# Designing a minibinder against a YhaV family toxin

The target was a type II toxin-antitoxin system YhaV family toxin from Alteromonas, possibly one domain of the full protein.

Target sequence: MKVHGWTFYWHKAFQIIYSNLLSEVVKLSEKDPDHFDQHPTFKLYESVNNCIFHRVAPDPAHKQFNLGDTFRERNMKHWRRVKKGMPYRFRLFFQYNSGEGAILLAWLNDHSTLRKHNAKTDVYTVFKKKVASGEIPNSFNDLLKECTAAQIQKSS

Starting binder sequence: MSKRQKSVVKRSSKSLAFLENALKESGGKDFVFRYMFEGILYLIVRITGKNPEEVMRELYESL

A model of the two together, with the target as the first chain:
């Protein structure tokens, strides 16, 4: 899919969290149709969508996405994260490559991995572990390969 | 619908238009963005009480 000249991909790690988030919002809409849009879970869902469509898509290279001082890992400086526009303690991680014209949505944390300095459950600590273990490929090319391999098969 | 709900529907409809255009360019084959599309459409239906076909017709007419 191309948006603003970018093709978007997502990794299974992102898709799992996003699909769980949507599932919870759907349940809220069924339980409380008149007020579910005020629930923090819906606000997270809407914020994630708005960030993807209106912050990342127009300019994935923008400095607002720089990891900055949070990461000491020199081999992870190519990662970008969305903080502005997200609810408190939530982050969305992605990569992009201008030569490929591609943006790869890699991961989004949930309530089990909220930002908490010096905690083992901290969003950045968990993300580093997922990359170190290979659950989320570190390089753009390896990440892209898993994103395209994870797309629904064929059929055609 | 309340003013708050109307604002949510307006923002959600913009996201739906964004995804519809993106899916058109992909030939409809991007299942993850189709998943996002279906999710947003469902929630508009839940807020407005319209059926999905009516929501889509109104979206196309506004484009």
């Amino acid at each position: 899919m191309k948006v603003h000249g970018w093709t978007f991909y997502w990794h299974k790690a992102f898709q799992i969290i996003y699909s769980n988030l949507l599932s919870e919002v759907v349940k809220l809409s069924e339980k409380d149709p008149d007020h579910f849009d005020q629930h923090p879970t819906f606000k997270l869902y809407e914020s994630v969508n708005n960030c993807i469509f209106h912050r990342v898509a127009p300019d994935p290279a923008h400095k607002q996405f720089n990891l900055g001082d949070t990461f000491r890992e020199r081999n992870m400086k190519h990662w970008r994260r969305v903080k502005k526009g997200m609810p408190y303690r939530f982050r969305l991680f992605f990569q992009y490559n201008s030569g490929e014209g591609a943006i790869l949505l890699a991961w989004l944390n949930d309530h089990s991995t909220l930002r908490k300095h010096n905690a083992k459950t901290d969003v950045y600590t968990v993300f580093k572990k997922k990359v170190a273990s290979g659950e989320i490929p570190n390089s753009f090319n390896d990440l892209l390969k898993e994103c395209t391999a994870a797309q629904i098969q064929k059929s055609s | 619908m309340s003013k708050r709900q109307k604002s949510v529907v307006k923002r959600s409809s913009k996201s739906l238009a964004f995804l519809e255009n993106a899916l058109k360019e992909s030939g409809g084959k991007d299942f993850v963005f189709r998943y996002m599309f279906e999710g947003i459409l469902y929630l508009i239906v839940r807020i407005t009480g319209k059926n999905p076909e009516e929501v889509m017709r109104e979206l196309y007419e506004s484009l």

The 63-residue binder lay with two helices against a largely helical site. Helix 1 ran past target Asp37, Glu46 and Phe53, while helix 2 stretched from target Phe8 and Trp10 to Glu30 and Phe36. Each trial was compared with the parent sequence, meaning the best design up to that point. All structures and outcomes here were computed, and none has been tested experimentally.

## Trial 1: Val8Ala

Binder Val8, in helix 1, packed against target Asp37 and Phe42. Alanine underperformed heavily in silico, and no reliable pose emerged. A lone methyl group probably covered too little of Phe42.

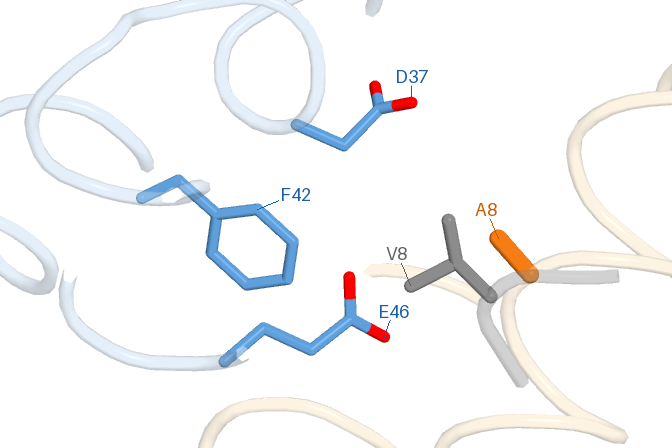
Val8Ala laid onto the parent pose near target Asp37, Phe42 and Glu46, with the old side chain gray, the new one orange and target residues blue. Each close-up shows one of several predicted models, with close polar atoms joined by dashes; the description keeps to bonds found in a majority of the models.

## Trial 2: Leu43Trp

In helix 2, binder Leu43 rested on target Val25, Phe36 and Tyr45. The substitution underperformed by a wide margin. Tryptophan kept the aromatic contacts and hydrogen-bonded to Tyr45, but lost Val25, suggesting that its double ring fitted this hydrophobic patch poorly.

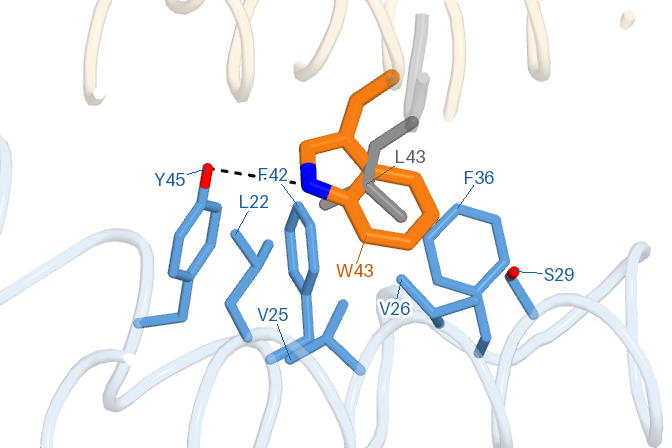
Leu43Trp among target Val25, Phe36 and Tyr45.

## Trial 3: Phe18Ser

Binder Phe18, in helix 1, covered target Val3 and Phe53. Serine underperformed. It only grazed target Met1, and binder Ser15 lost Phe53 as well. A small polar side chain likely left this nonpolar surface exposed.

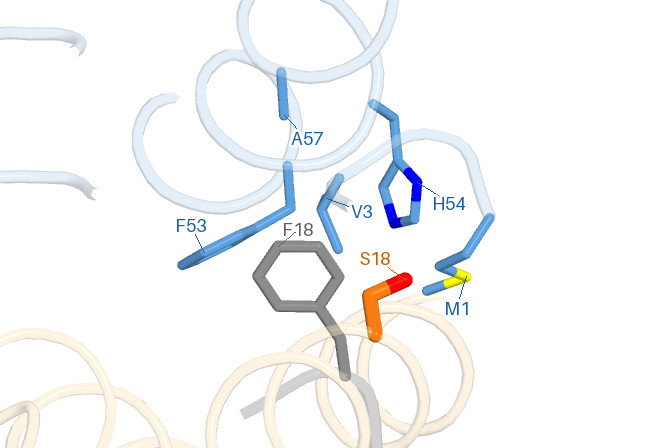
Phe18Ser with target Met1, Val3 and Phe53.

## Trial 4: Arg4His

Early in helix 1, binder Arg4 formed a salt bridge with target Asp37, packed on Asp37 and Gln38, and hydrogen-bonded to the Asp34 backbone. The variant underperformed the parent sequence. Histidine hydrogen-bonded to Asp37 but lost the salt bridge and the other partners, plausibly because it is shorter and mostly uncharged.

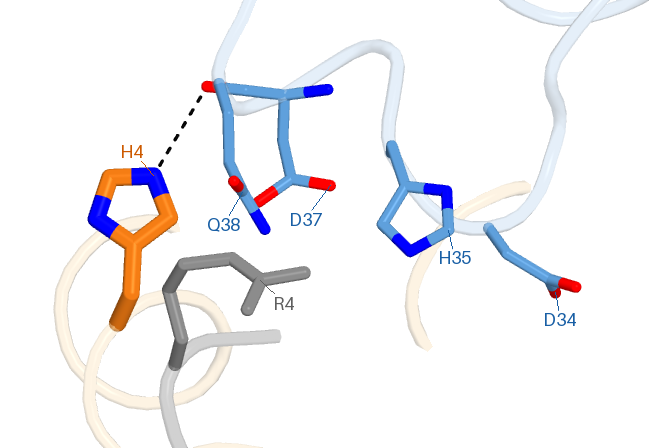
Arg4His beside target Asp34, Asp37 and Gln38.

## Trial 5: Arg46Tyr

Late in helix 2, binder Arg46 lay against target Ser29 and Glu30, hydrogen-bonding to the Ser29 backbone. Tyrosine underperformed severely. It touched both residues but made no hydrogen bond, and its rigid, neutral ring may have suited the acidic Glu30 poorly.

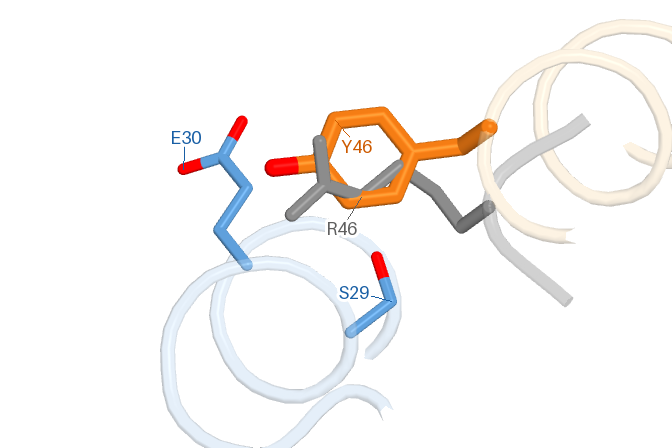
Arg46Tyr beside target Ser29 and Glu30.

## Trial 6: Phe33Gln

Binder Phe33, early in helix 2, contacted target Met1 and Phe8. Here the substitution underperformed. Glutamine exchanged both contacts for a hydrogen bond to the backbone of target Trp6, apparently too little compensation for the lost hydrophobic packing.

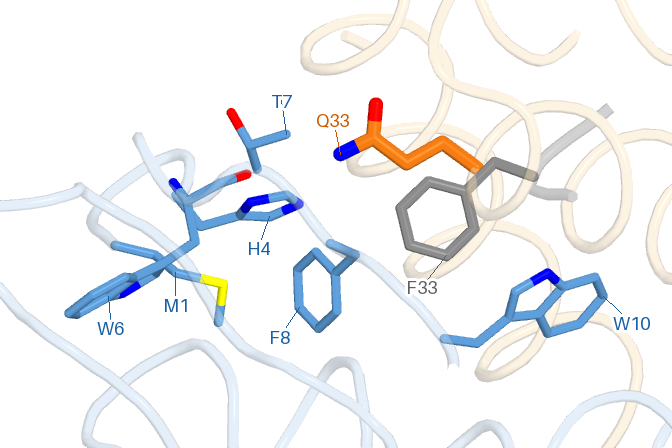
Phe33Gln near target Met1, Trp6 and Phe8.

## Trial 7: Leu43Lys

This substitution again replaced the binder leucine resting on target Val25, Phe36 and Tyr45. It underperformed drastically, leaving the binder's placement uncertain. Burying a charge among these uncharged side chains was probably costly.

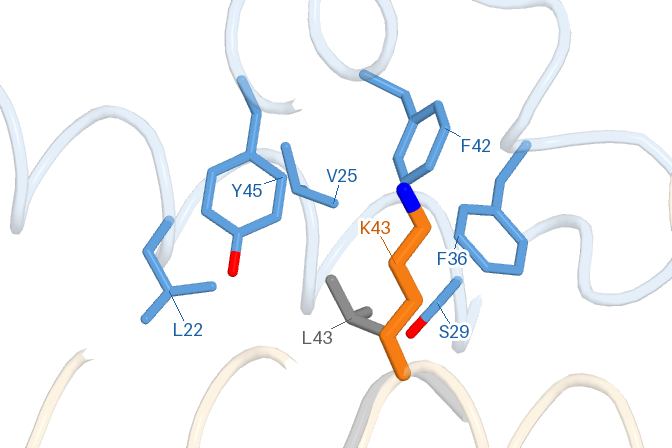
Leu43Lys laid onto the parent pose among target Val25, Phe36 and Tyr45.

## Trial 8: Ile40Pro

Midway along helix 2, binder Ile40 leaned on target Phe53. Proline underperformed badly and gave no dependable pose. Lacking a backbone amide hydrogen, it likely disrupted the helix.

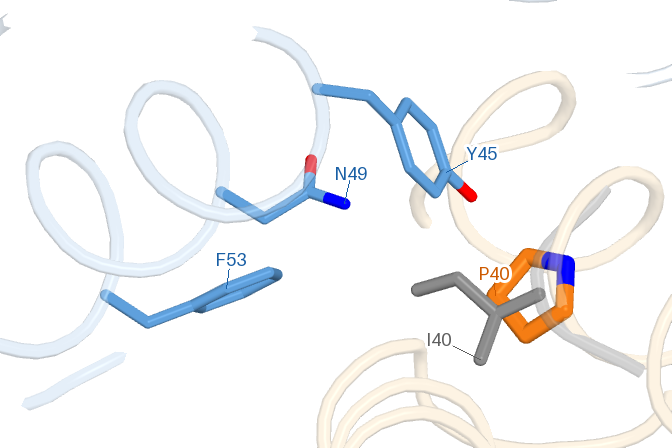
Ile40Pro near target Tyr45, Asn49 and Phe53.

## Trial 9: Gly39Ile

Binder Gly39, also in helix 2, only brushed target Leu22 and Tyr45. With isoleucine, the design underperformed greatly and could not be placed with confidence. The helix probably passed too close to the target to admit a branched side chain.

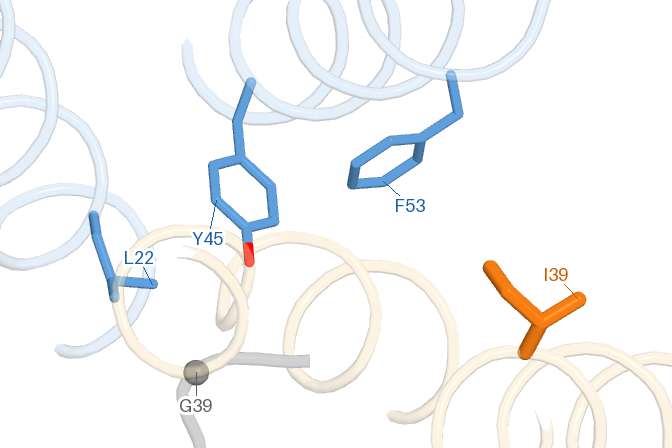
Gly39Ile laid onto the parent pose near target Leu22, Tyr45 and Phe53.

## Trial 10: Arg46His

Histidine replaced the binder arginine that contacted target Ser29 and Glu30. It underperformed in silico. Both contacts and the Ser29 backbone hydrogen bond survived, so that bond alone was not enough, and arginine's charge or reach may have mattered. Binder Arg4 and Gln5 also lost their hydrogen bonds to target Asp34.

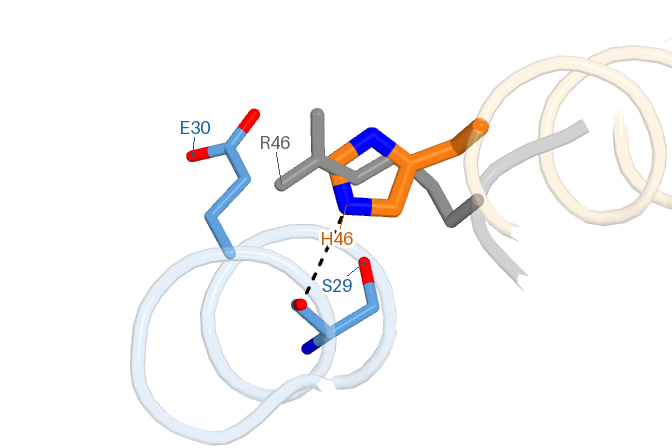
Arg46His beside target Ser29 and Glu30.

## Trial 11: Leu43Phe

Phenylalanine took the place of binder Leu43, on target Val25, Phe36 and Tyr45. It performed about on par with the parent sequence and was not retained. The ring kept those partners and added target Leu22, Val26 and Phe42, but losses elsewhere, including the hydrogen bond from binder Tyr42 to target Glu30, may have offset the gains. The patch seemed to accept a single nonpolar ring more readily than tryptophan or lysine.

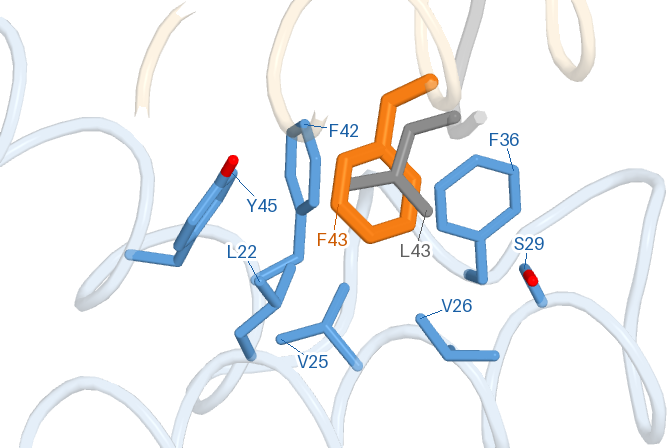
Leu43Phe among target Leu22, Val25, Val26, Phe36, Phe42 and Tyr45.

## Trial 12: Ser15Asn

Binder Ser15, in helix 1, sat against target Phe53. Asparagine outperformed it in silico and was carried into the new parent sequence. It kept Phe53 and added hydrogen bonds to target Asn50 and His54. The longer amide, both a donor and an acceptor, probably reached these polar neighbors more easily.

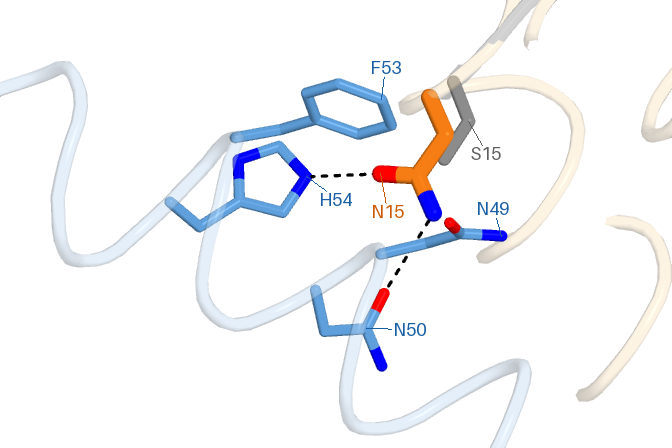
Ser15Asn with target Asn50, Phe53 and His54.

## Trial 13: Phe31Pro

At the start of helix 2, binder Phe31 made only glancing contact with target Gln15. Proline outperformed it, joining Asn15 in the parent sequence. Proline itself merely grazed target Ala150, but binder Val32, Tyr35 and Met36 gained contacts with target Gln15, Ile152 and Phe14, respectively. A helix's first turn accommodates proline far better than its middle does, and the substitution may have helped seat helix 2.

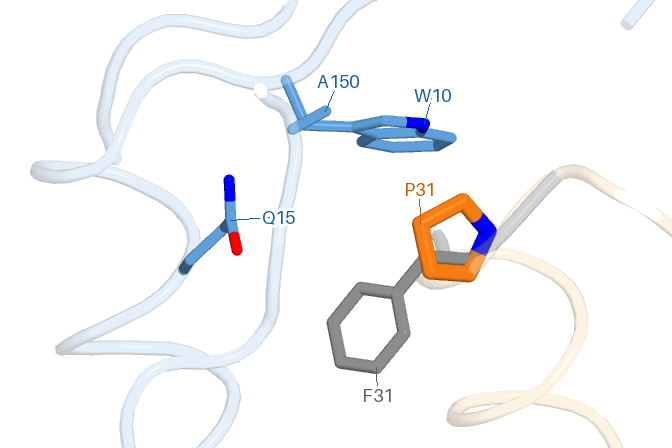
Phe31Pro near target Trp10, Gln15 and Ala150.

## Trial 14: Leu19Ile

Binder Leu19, in helix 1, packed against target Phe53. Its isomer underperformed. Isoleucine still touched Phe53, so local contacts did not explain the result, although the helix 2 contacts gained with Pro31 disappeared.

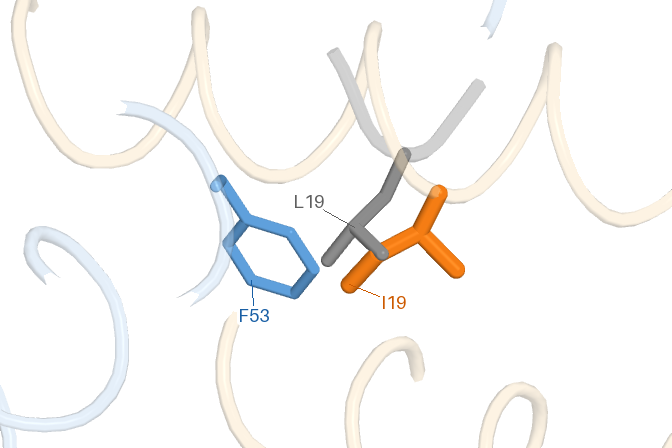
Leu19Ile beside target Phe53.

## Trial 15: Arg4His

This substitution was repeated on the updated parent sequence, where binder Arg4 still engaged target Asp34, Asp37 and Gln38. This time it underperformed by a large margin. Histidine packed on Asp37 and Gln38 without hydrogen bonds. The salt bridge vanished in both backgrounds, pointing to a need for positive charge.

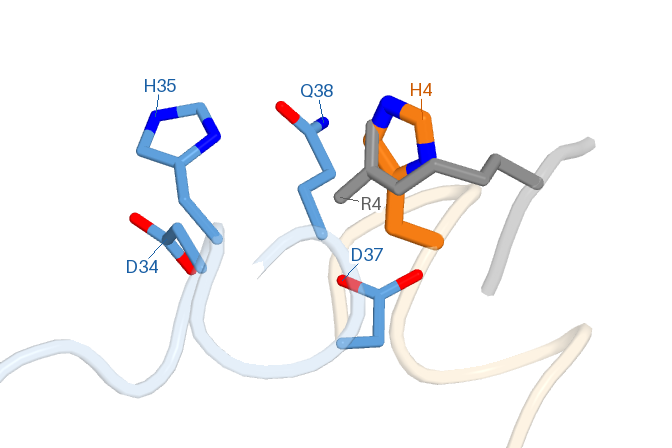
Arg4His near target Asp34, Asp37 and Gln38.

## Trial 16: Ile47Trp

Binder Ile47, late in helix 2, touched target Phe36. The variant underperformed. Tryptophan kept Phe36 and added target Phe42, but contacts shifted at the helix's other end, where binder Val32 lost target Gln15 and binder Phe33 lost target Trp10. The bulky ring may have nudged the whole helix.

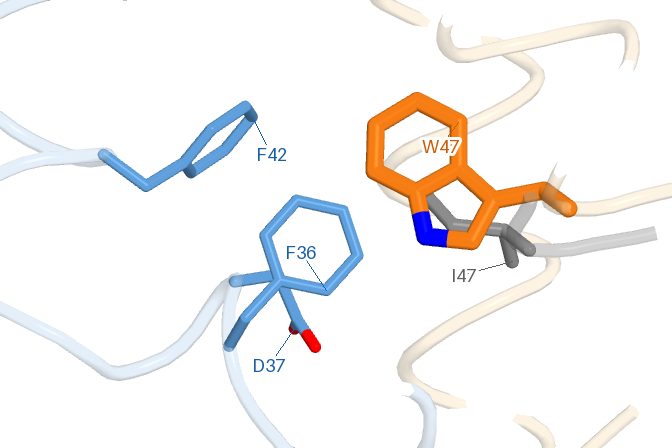
Ile47Trp beside target Phe36 and Phe42.

## Trial 17: Arg46Ser

Serine replaced binder Arg46, which still contacted target Ser29 and Glu30. It underperformed the parent sequence. The short side chain only skimmed target Ser29, Pro33 and Phe36, losing Glu30 and the hydrogen bond. Like tyrosine and histidine, it lacked arginine's long, charged arm, a plausible common cause.

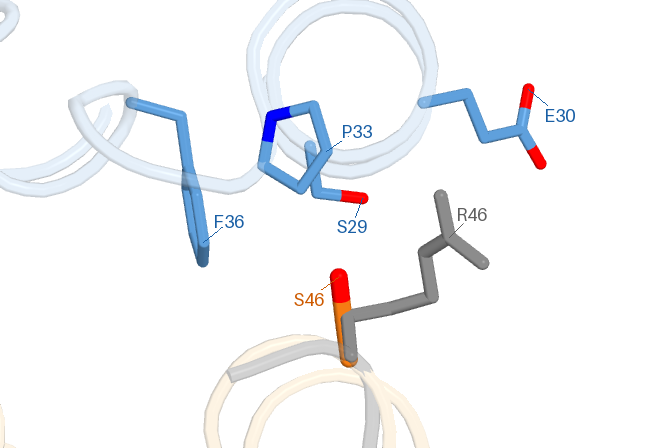
Arg46Ser near target Ser29, Glu30, Pro33 and Phe36.

## Trial 18: Val8Asn

Asparagine replaced binder Val8, against target Asp37 and Phe42. The substitution underperformed in silico, despite keeping Phe42 and hydrogen-bonding to the side chain and backbone of Asp37. Taken with alanine, this suggested that the position needed both bulk and nonpolar character.

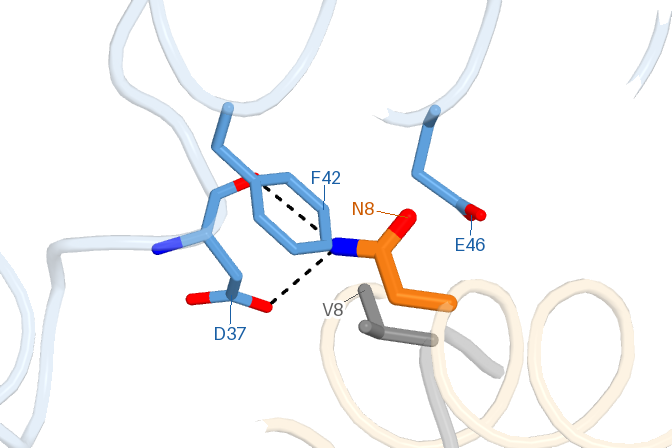
Val8Asn with target Asp37, Phe42 and Glu46.

## The resulting design

The best design carried Ser15Asn/Phe31Pro. It outperformed the starting sequence in silico, and its interface was predicted with confidence.

Final binder sequence: MSKRQKSVVKRSSKNLAFLENALKESGGKDPVFRYMFEGILYLIVRITGKNPEEVMRELYESL

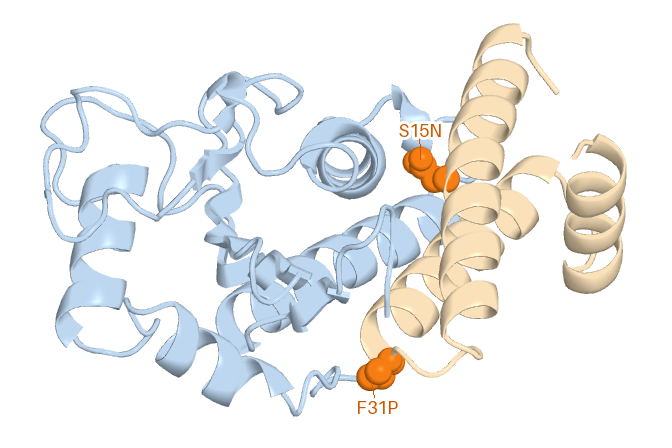
The final complex, with the target pale blue, the binder pale orange and the substituted side chains as orange spheres.

## What the predictions favor

The predictions favored a hydrophobic center, with binder Phe18 and Leu19 on target Phe53, binder Phe33 on target Phe8 and Trp10, and binder Val8 on target Phe42. Against target Val25, Phe36 and Tyr45, binder position 43 suited leucine or phenylalanine, with isoleucine beside it at 47. Binder Val32, Tyr35 and Met36 extended the packing, and Arg11 paired with target Glu46, but these were never varied.

Around that center, the predictions favored arginine at binder positions 4 and 46, near target Asp37 and Glu30, and asparagine at 15 to reach target Asn50 and His54. Helix 2 fared best with proline at 31 and glycine at 39.

Disfavored changes included shrinking hydrophobic side chains or making them polar, lysine at binder position 43, tryptophan at 43 or 47, isoleucine at 19 or 39, and proline in the middle of helix 2. Extra contacts alone did not ensure better predicted binding, particularly when existing ones were lost.